# Changing a nanobody against 1-deoxy-D-xylulose-5-phosphate reductoisomerase

The target is 1-deoxy-D-xylulose-5-phosphate reductoisomerase from the Bacillus subtilis group.

Target sequence, possibly a single domain: MKNICLLGATGSIGEQTLDVLRTHQDQFQLVSMSFGRNIDKAVPMIEAFQPKFVSVGDLDTYHKLKQMPFSFECQIGLGEEGLIEAAVMEEVDIVVNALLGSVGLIPTVKA

Starting nanobody, numbered sequentially along the chain: QVQLQESGGGLVQAGGSLRLSCTYSGQTSSIYAIGWFRQAPGKERETVATIFFKNGRPQYADAVKGRFTISRDNAKDTVYLEMNSLKPEDTAVYYCASDTPRYRTPSGYNWGQGTQVTVSS

Predicted starting complex, target first:
């Protein structure tokens, strides 16, 4: 089982990545993700994949998501520091950077 | 549980300054962030500012950037909101709320009772 951090989950690359995870649930598990402001797309993804950590891009979205009733444990982060926190979680094996135009973040496999 | 108490509200002239205090107590080691929110009559409650406890980093709503400052005094278990260049549209009840880990049910925020800020023209 490989634990995945997905940065940019609500974009097109993010959606494609989640489609792969959905069809290979015996091999991959989503443990953290990020998105900007698209809470309408993100909430179904969060409920379906039940990540332990979600980072959001903007303060209003942070407070809206934090107050939503999830039936599972989910911590919420904000901005660049939230992205870093999502990516450096101890259990993360692979970071998929699906942020369009992003530099400096690359997939990392931890042994 | 975390308990919160706001203070420092009042009446001030437009262009004036005011400092709000949010004193927190109880299980304070579990606090992830404390935020200030406001609700004007007939409007929805809106975010004003938030301070994250892990790194002390402040974040602000666009409407208050450059005029308001959120800060934390760990020795006094208090978060402050310094409000400068106040405008009549800043008139509202101001609430502080703590964000604590929540794992079972809706919303993990703990809210204070609010403090009235009135800015006269």
């Amino acid at each position: 089982m490989k634990n995945i951090c997905l940065l940019g989950a609500t974009g097109s690359i993010g959606e494609q990545t989640l489609d792969v995870l959905r069809t290979h649930q015996d091999q991959f598990q989503l443990v953290s993700m990020s998105f900007g402001r698209n809470i309408d797309k993100a909430v179904p993804m969060i409920e379906a994949f039940q990540p332990k950590f979600v980072s959001v891009g903007d303060l209003d979205t942070y407070h809206k998501l934090k107050q939503m009733p999830f039936s599972f444990e989910c911590q919420i982060g904000l901005g660049e520091e939230g992205l870093i926190e999502a990516a450096v979680m101890e259990e993360v094996d692979i970071v998929v950077n699906a942020l369009l135009g992003s530099v400096g973040l690359i997939p990392t496999v931890k042994a | 549980q975390v308990q919160l108490q706001e203070s420092g509200g009042g009446l001030v002239q437009a262009g004036g300054s005011l400092r709000l205090s949010c004193t927190y107590s109880g299980q304070t080691s579990s606090i992830y962030a404390i935020g200030w929110f406001r609700q004007a009559p007939g409007k929805e409650r809106e975010t004003v500012a938030t301070i994250f406890f892990k790194n002390g980093r402040p974040q602000y709503a666009d409407a208050v950037k450059g005029r308001f400052t959120i800060s934390r005094d760990n020795a006094k278990d208090t978060v402050y909101l310094e409000m400068n260049s106040l405008k009549p549209e800043d008139t509202a009840v101001y609430y502080c709320a703590s964000d604590t880990p929540r794992y079972r049910t809706p919303s993990g925020y703990n809210w204070g009772q609010g403090t009235q800020v009135t800015v006269s023209s």

All structures and outcomes here are computed rather than measured, so real binding may differ.

## CDR3 and CDR2 along the target's helices and strand

What, is the predicted effect of T105N on binding? Improvement. The binder's T105, in CDR3, has no lasting contact with the target, whereas N105 forms a backbone-to-backbone hydrogen bond with target K66. The pose shifts, bringing binder Y103 against target Q75 and binder R104 against target F70. Since the new bond uses the main chain, asparagine may help by favoring a different loop shape. This mutant becomes the parent, on which further changes are made.

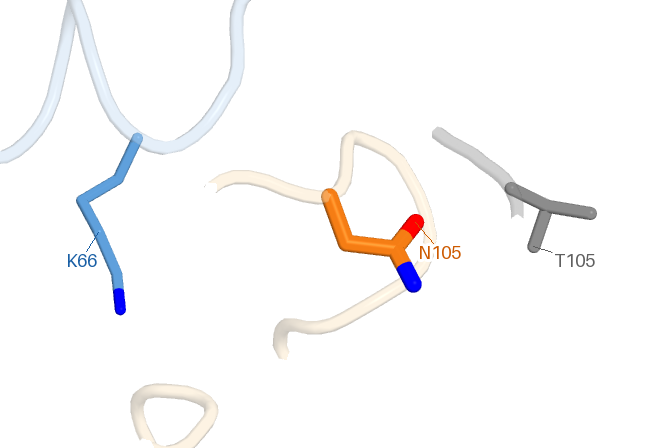
T105N beside target K66, with the old binder laid onto the new pose, the old side chain gray, the new one orange and the target blue. Here and below, any dashes link polar atoms that lie close in one sampled model; the text follows the consensus of the predictions, so the two can differ.

Can the mutant with T50N and R102F out-bind the parent in the model? No, it falls far short. In the parent, T50 of CDR2 rests against target L59 and H63 and hydrogen-bonds to the histidine. R102 of CDR3 pairs its backbone with target I76 and forms a salt bridge with target E85. The mutant has no reliable pose. Phenylalanine cannot keep the salt bridge and asparagine lacks threonine's methyl group, so either change could be responsible.

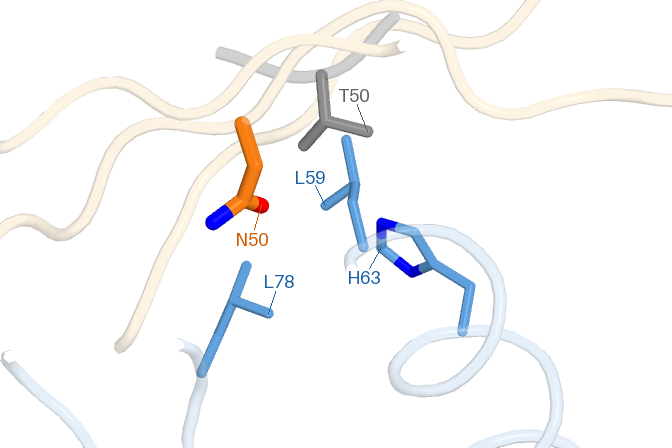
T50N with target L59, H63 and L78.

How do D99Q and Y103T, both in CDR3, alter predicted binding? They erode it severely. Binder D99 hydrogen-bonds to target Y62 and pairs its charge with target K66, while binder Y103 lies against target Q75. The changes remove a negative charge and an aromatic ring together, and the mutant cannot be placed with confidence, leaving their separate costs unknown.

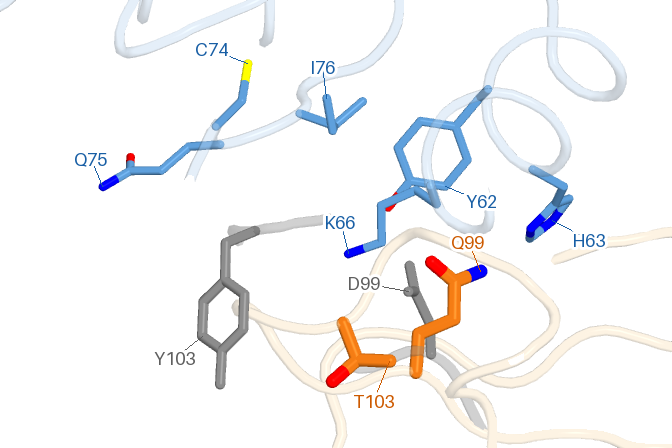
D99Q and Y103T laid onto the parent's pose, near target Y62, K66 and Q75.

What is the expected consequence of N55H with R104K? A steep decline. N55, in CDR2, hydrogen-bonds to target E81. R104, in CDR3, touches target K66, F70 and I76 and hydrogen-bonds to the backbone of M68 and F70. No convincing pose emerges for the mutant. Histidine may fit poorly beside E81, or lysine may fail to reproduce the bonds of arginine's broader tip.

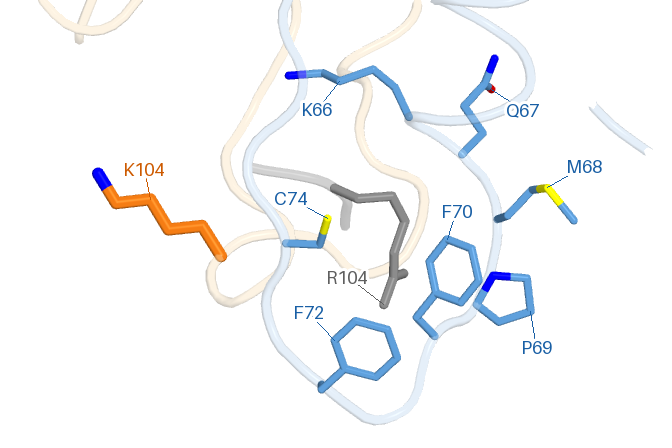
R104K laid onto the parent's pose, near target K66, M68 and F70.

Is R104K predicted to out-bind the parent when paired with D99E instead? No, it ties. Binder E99 keeps the hydrogen bond to target Y62 and the salt bridge to K66, and now packs against both. Binder K104 trades arginine's contacts for target S71 and F72, and binder Y103 leaves target Q75. Lysine is thus tolerable here, which casts suspicion on N55H in the previous mutant, although E99 could be offsetting a loss. The parent stays.

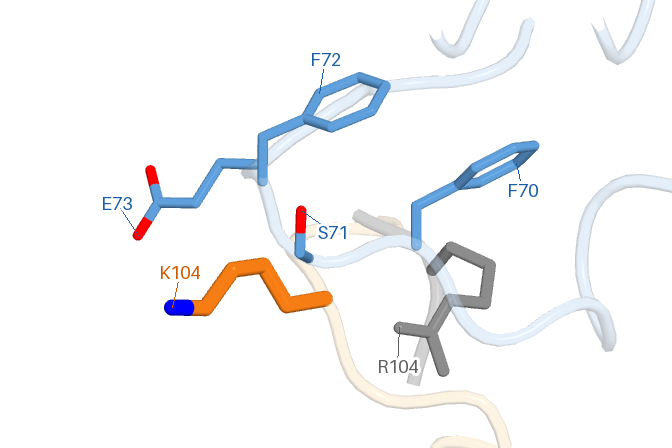
R104K with target F70, S71, F72 and E73, the parent laid onto the new pose.

## The aromatic and charged side chains of CDR3

How do Y103F and Y109G affect modelled binding? They weaken it greatly. In the parent, Y109 lies along target H63, K66 and Q67 on a helix and hydrogen-bonds to H63, while binder Y103 meets target Q75. The mutant finds no dependable pose. Losing a whole side chain at 109 seems more disruptive than losing a hydroxyl at 103, but this pair does not separate them.

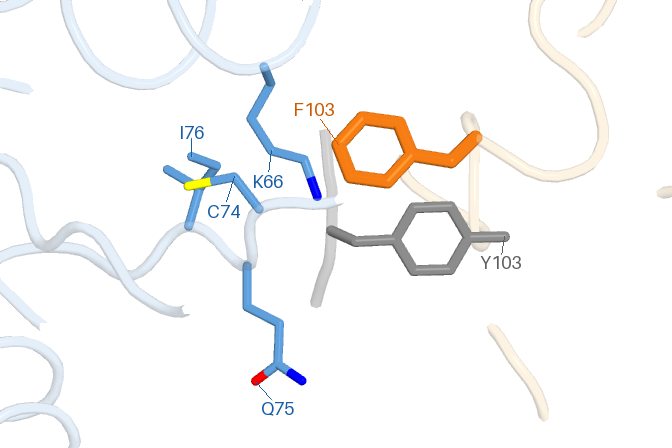
Y103F laid onto the parent's pose, near target K66, C74, Q75 and I76.

What verdict describes the predicted effect of R102W? Decline. Arginine's salt bridge to target E85 and its backbone bond to I76 give way to a tryptophan that only grazes target C74 and Q75. Binder Y103, R104 and P106 also lose their packing against target Q75, F70 and P69, respectively. The arginine probably helps hold this whole stretch of CDR3 in place.

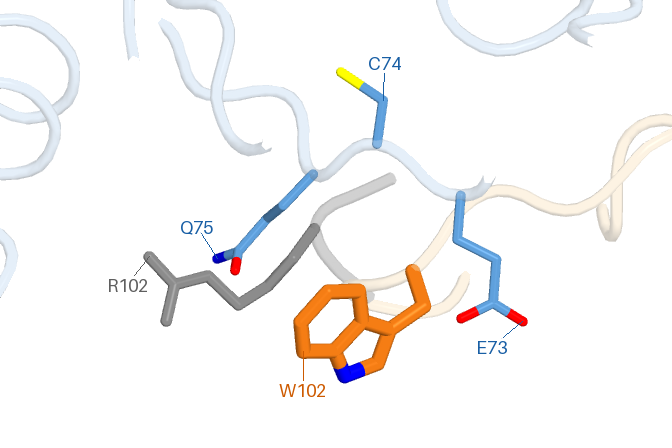
R102W with target E73, C74 and Q75, the parent laid onto the new pose.

Can the Y103N mutant be expected to out-bind the parent? No, it falls short. The tyrosine rests on Q75 in the target's strand, and with asparagine the binder's placement becomes uncertain. A small amide may be a poor substitute for a broad ring, though there are no trustworthy new contacts to confirm this.

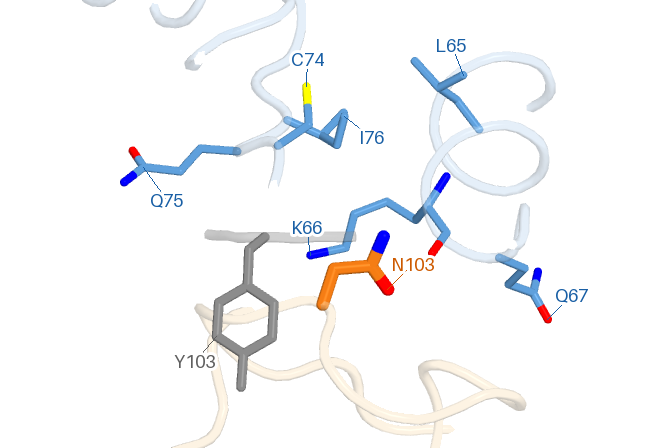
Y103N laid onto the parent's pose, near target C74, Q75 and I76.

What do R102H and Y109K do to computed binding? They erode it sharply. Histidine is shorter than arginine and mostly neutral, so it is unlikely to keep the salt bridge with target E85. Lysine replaces the ring lying on target H63, K66 and Q67 with a positive charge near that of K66. Either could explain why the mutant has no settled pose.

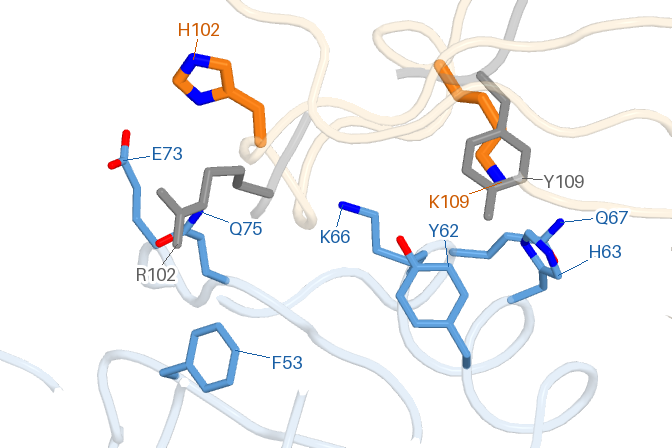
R102H and Y109K with target residues including H63, K66, Q67 and Q75.

## Around the target's loop and adjoining helix

What is the predicted consequence of R57K with R104I? A large improvement. In CDR2, R57 only brushes target E81, whereas K57 forms a salt bridge with it. In CDR3, I104 gives up arginine's hydrogen bonds to target M68 and F70 but nestles among L65, K66, M68, F70, C74 and I76, pairing its backbone with C74. This largely nonpolar pocket plausibly suits a branched hydrocarbon better than a charged group. Binder Y103 also gains a hydrogen bond to target Q75, and binder P106 reaches target M68. Both changes pass into the new parent.

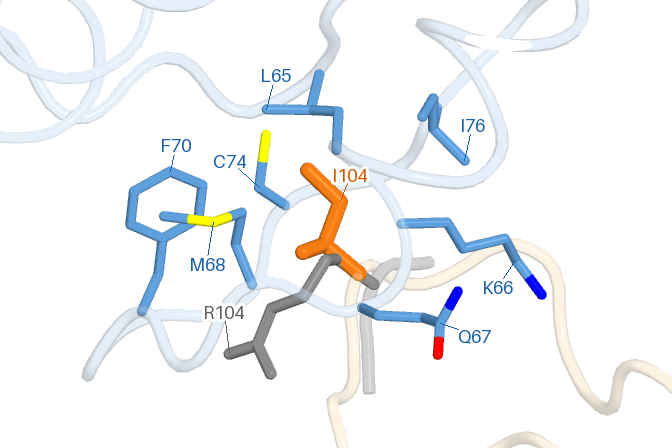
R104I among target L65, K66, M68, F70, C74 and I76.

Can Y109F out-bind this parent in the prediction? No, it falls far short. Binder F109 still lies against target H63, K66 and Q67, but the hydrogen bond to H63 is gone. Binder T50 and F52 lose packing on target H63 and Y62, and binder Y103 loses its bond to target Q75. New hydrogen bonds from binder T47 to target H63 and from the Y103 backbone to target K66 do not compensate. The tyrosine hydroxyl appears to matter even when the ring keeps its contacts.

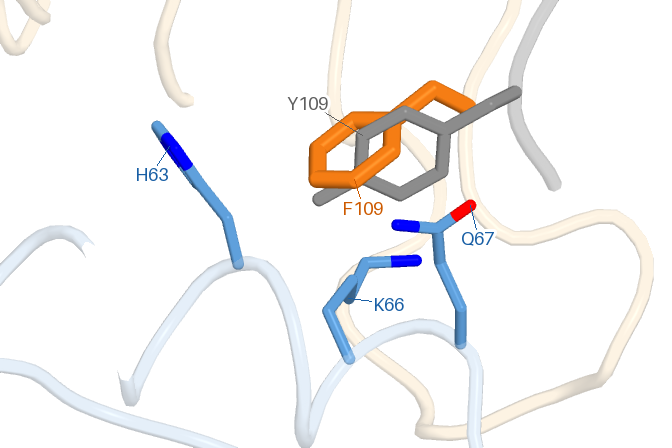
Y109F beside target H63, K66 and Q67.

How does the reversal I104R change expected binding? It weakens it greatly. Isoleucine fills the pocket, but the restored arginine merely skims target K66. The backbone bond to target C74 disappears, as do those from binder R102 to target I76 and binder N105 to target K66. Because binder K57 is still present, the earlier gain evidently depends on I104, and R57K alone does not deliver it.

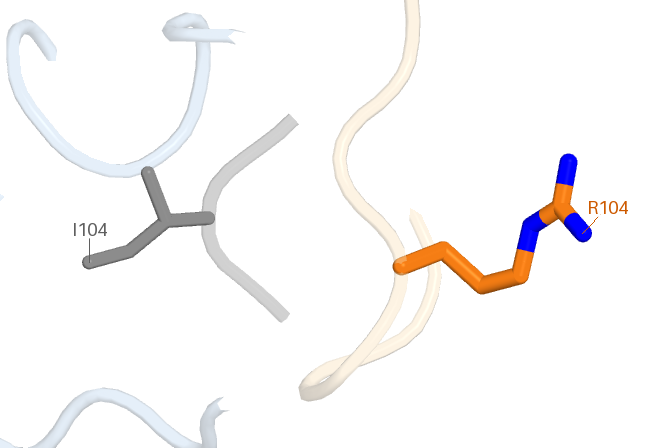
I104R, with the parent laid onto the new pose.

## The binder around target H63 and K66

What is predicted for A33S with D99I? Improvement. Binder position 33, in CDR1, makes no persistent target contact as alanine or serine. At 99, isoleucine loses the salt bridge to target K66 but still packs against it, perhaps along the lysine's hydrocarbon stem. K66 also exchanges a hydrogen bond to the backbone of binder P101 for one to that of Y103. These contacts do not clearly explain the gain, and neither change is tested alone. Both join the parent.

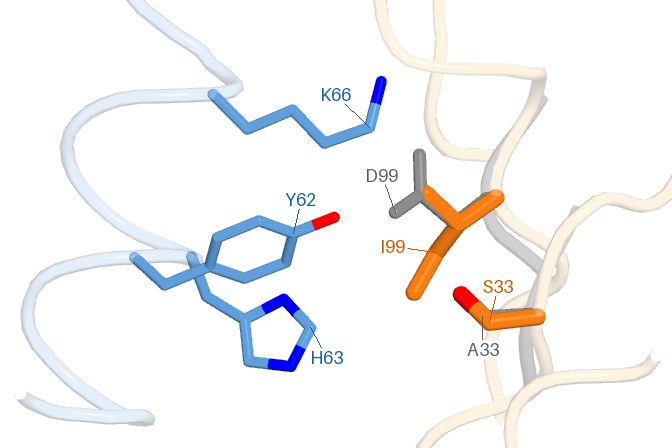
A33S and D99I with target Y62, H63 and K66.

Is Y109F expected to out-bind the parent that now carries S33 and I99? No, it falls far short. The change again removes the hydroxyl that can bond to target H63, and this time no reliable pose results. The same outcome in two backgrounds strengthens the case for tyrosine.

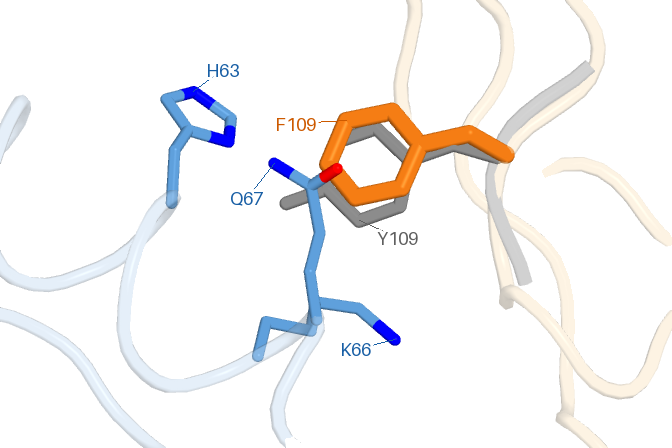
Y109F laid onto the parent's pose, beside target H63, K66 and Q67.

How does N105D alter modelled binding? It erodes it badly. Binder N105 bonds to target K66 through the backbone, which aspartate could do in principle, yet the mutant cannot be confidently placed. That contact alone does not explain the loss. The two side chains are close in size, so the added negative charge is a plausible cause.

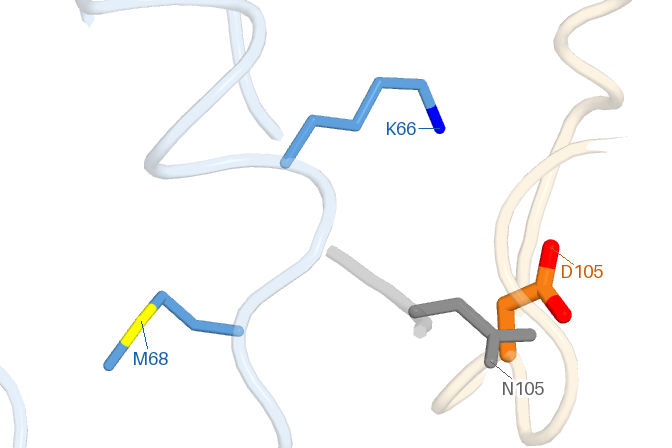
N105D laid onto the parent's pose, near target K66 and M68.

What is the computed result of S107D with Y109F? A large decline. S107, in CDR3, has no steady partner on the target, while binder Y109 holds target H63, K66 and Q67. The mutant's pose is uncertain. Y109F alone already does comparable harm, so little can be learned about S107D.

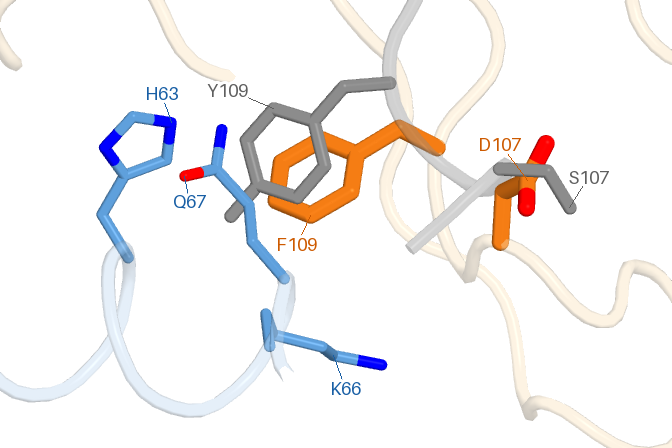
S107D and Y109F with target H63, K66 and Q67.

## CDR3 from the pocket to the helix

Can the I104D mutant out-bind the parent in the model? No, it trails by a wide margin. Isoleucine sits among target L65, M68, F70, C74 and I76, and aspartate yields no credible pose. Burying a charge there would probably be costly. Arginine also fares poorly, which suggests that the pocket prefers a nonpolar side chain to a charge of either sign.

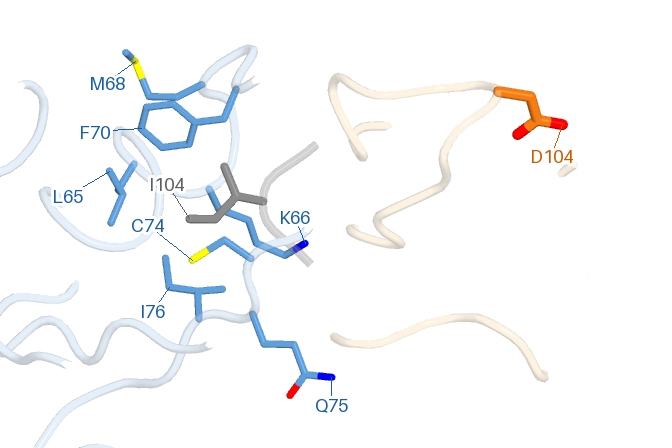
I104D laid onto the parent's pose, among target L65, M68, F70, C74 and I76.

What do N105G and Y109N do to predicted binding? They reduce it greatly. Glycine could keep the backbone bond to target K66 but may loosen the loop. Asparagine at 109 is probably too short to cover target H63, K66 and Q67 as tyrosine does. With no dependable pose, the effects cannot be separated, though every mutant that replaces binder Y109 fares much worse.

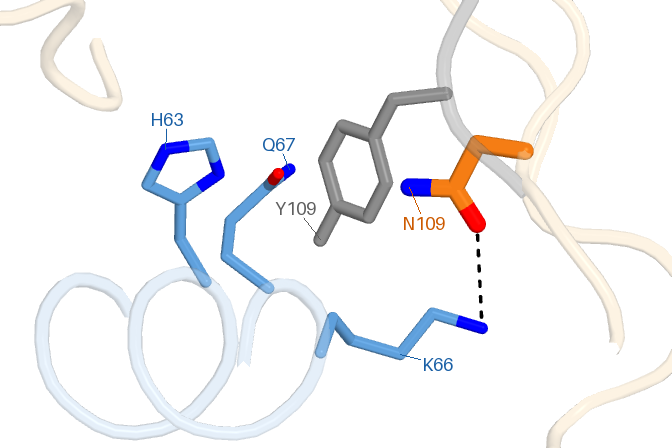
Y109N beside target H63, K66 and Q67.

## The whole interface

The best design carries A33S, R57K, D99I, R104I and T105N. Its interface is modelled with confidence, and it is predicted to bind far better than the starting nanobody.

Its sequence is: QVQLQESGGGLVQAGGSLRLSCTYSGQTSSIYSIGWFRQAPGKERETVATIFFKNGKPQYADAVKGRFTISRDNAKDTVYLEMNSLKPEDTAVYYCASITPRYINPSGYNWGQGTQVTVSS

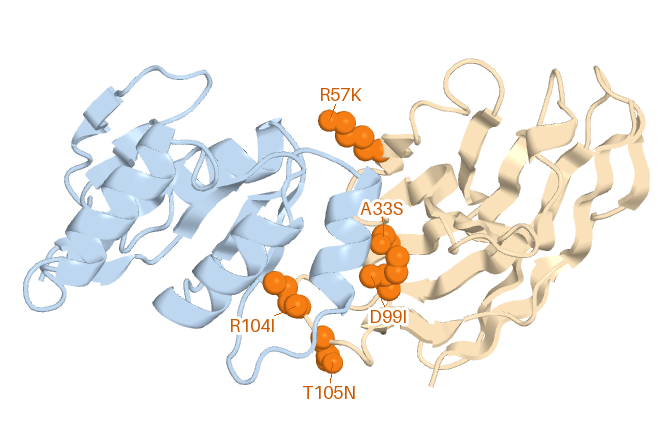
The final complex, with the target pale blue, the binder pale orange and the side chains that differ from the start as orange spheres.

What does this target want from a binder? The predictions favor a nonpolar side chain, here isoleucine, at binder position 104, in the pocket between the target's helix, loop and strand. They also favor tyrosine at 109, with its ring on the helix and its hydroxyl available to target H63. Nearby, the preferred residues are arginine at 102 to reach target E85, tyrosine at 103 against target Q75, and neutral asparagine at 105. Backbone bonds from binder positions 102, 104 and 105 fasten CDR3 to target I76, C74 and K66.

Outside CDR3, binder F37, T47, T50, F52 and Q59 cover target L59, Y62, H63 and L78, and binder K57 pairs with target E81, though most of these go untested. Position 99 needs no negative charge, at least alongside S33. The predictions argue against a charge at 104, aspartate at 105, tryptophan at 102, a small polar residue at 103 and even the mildest replacement of Y109.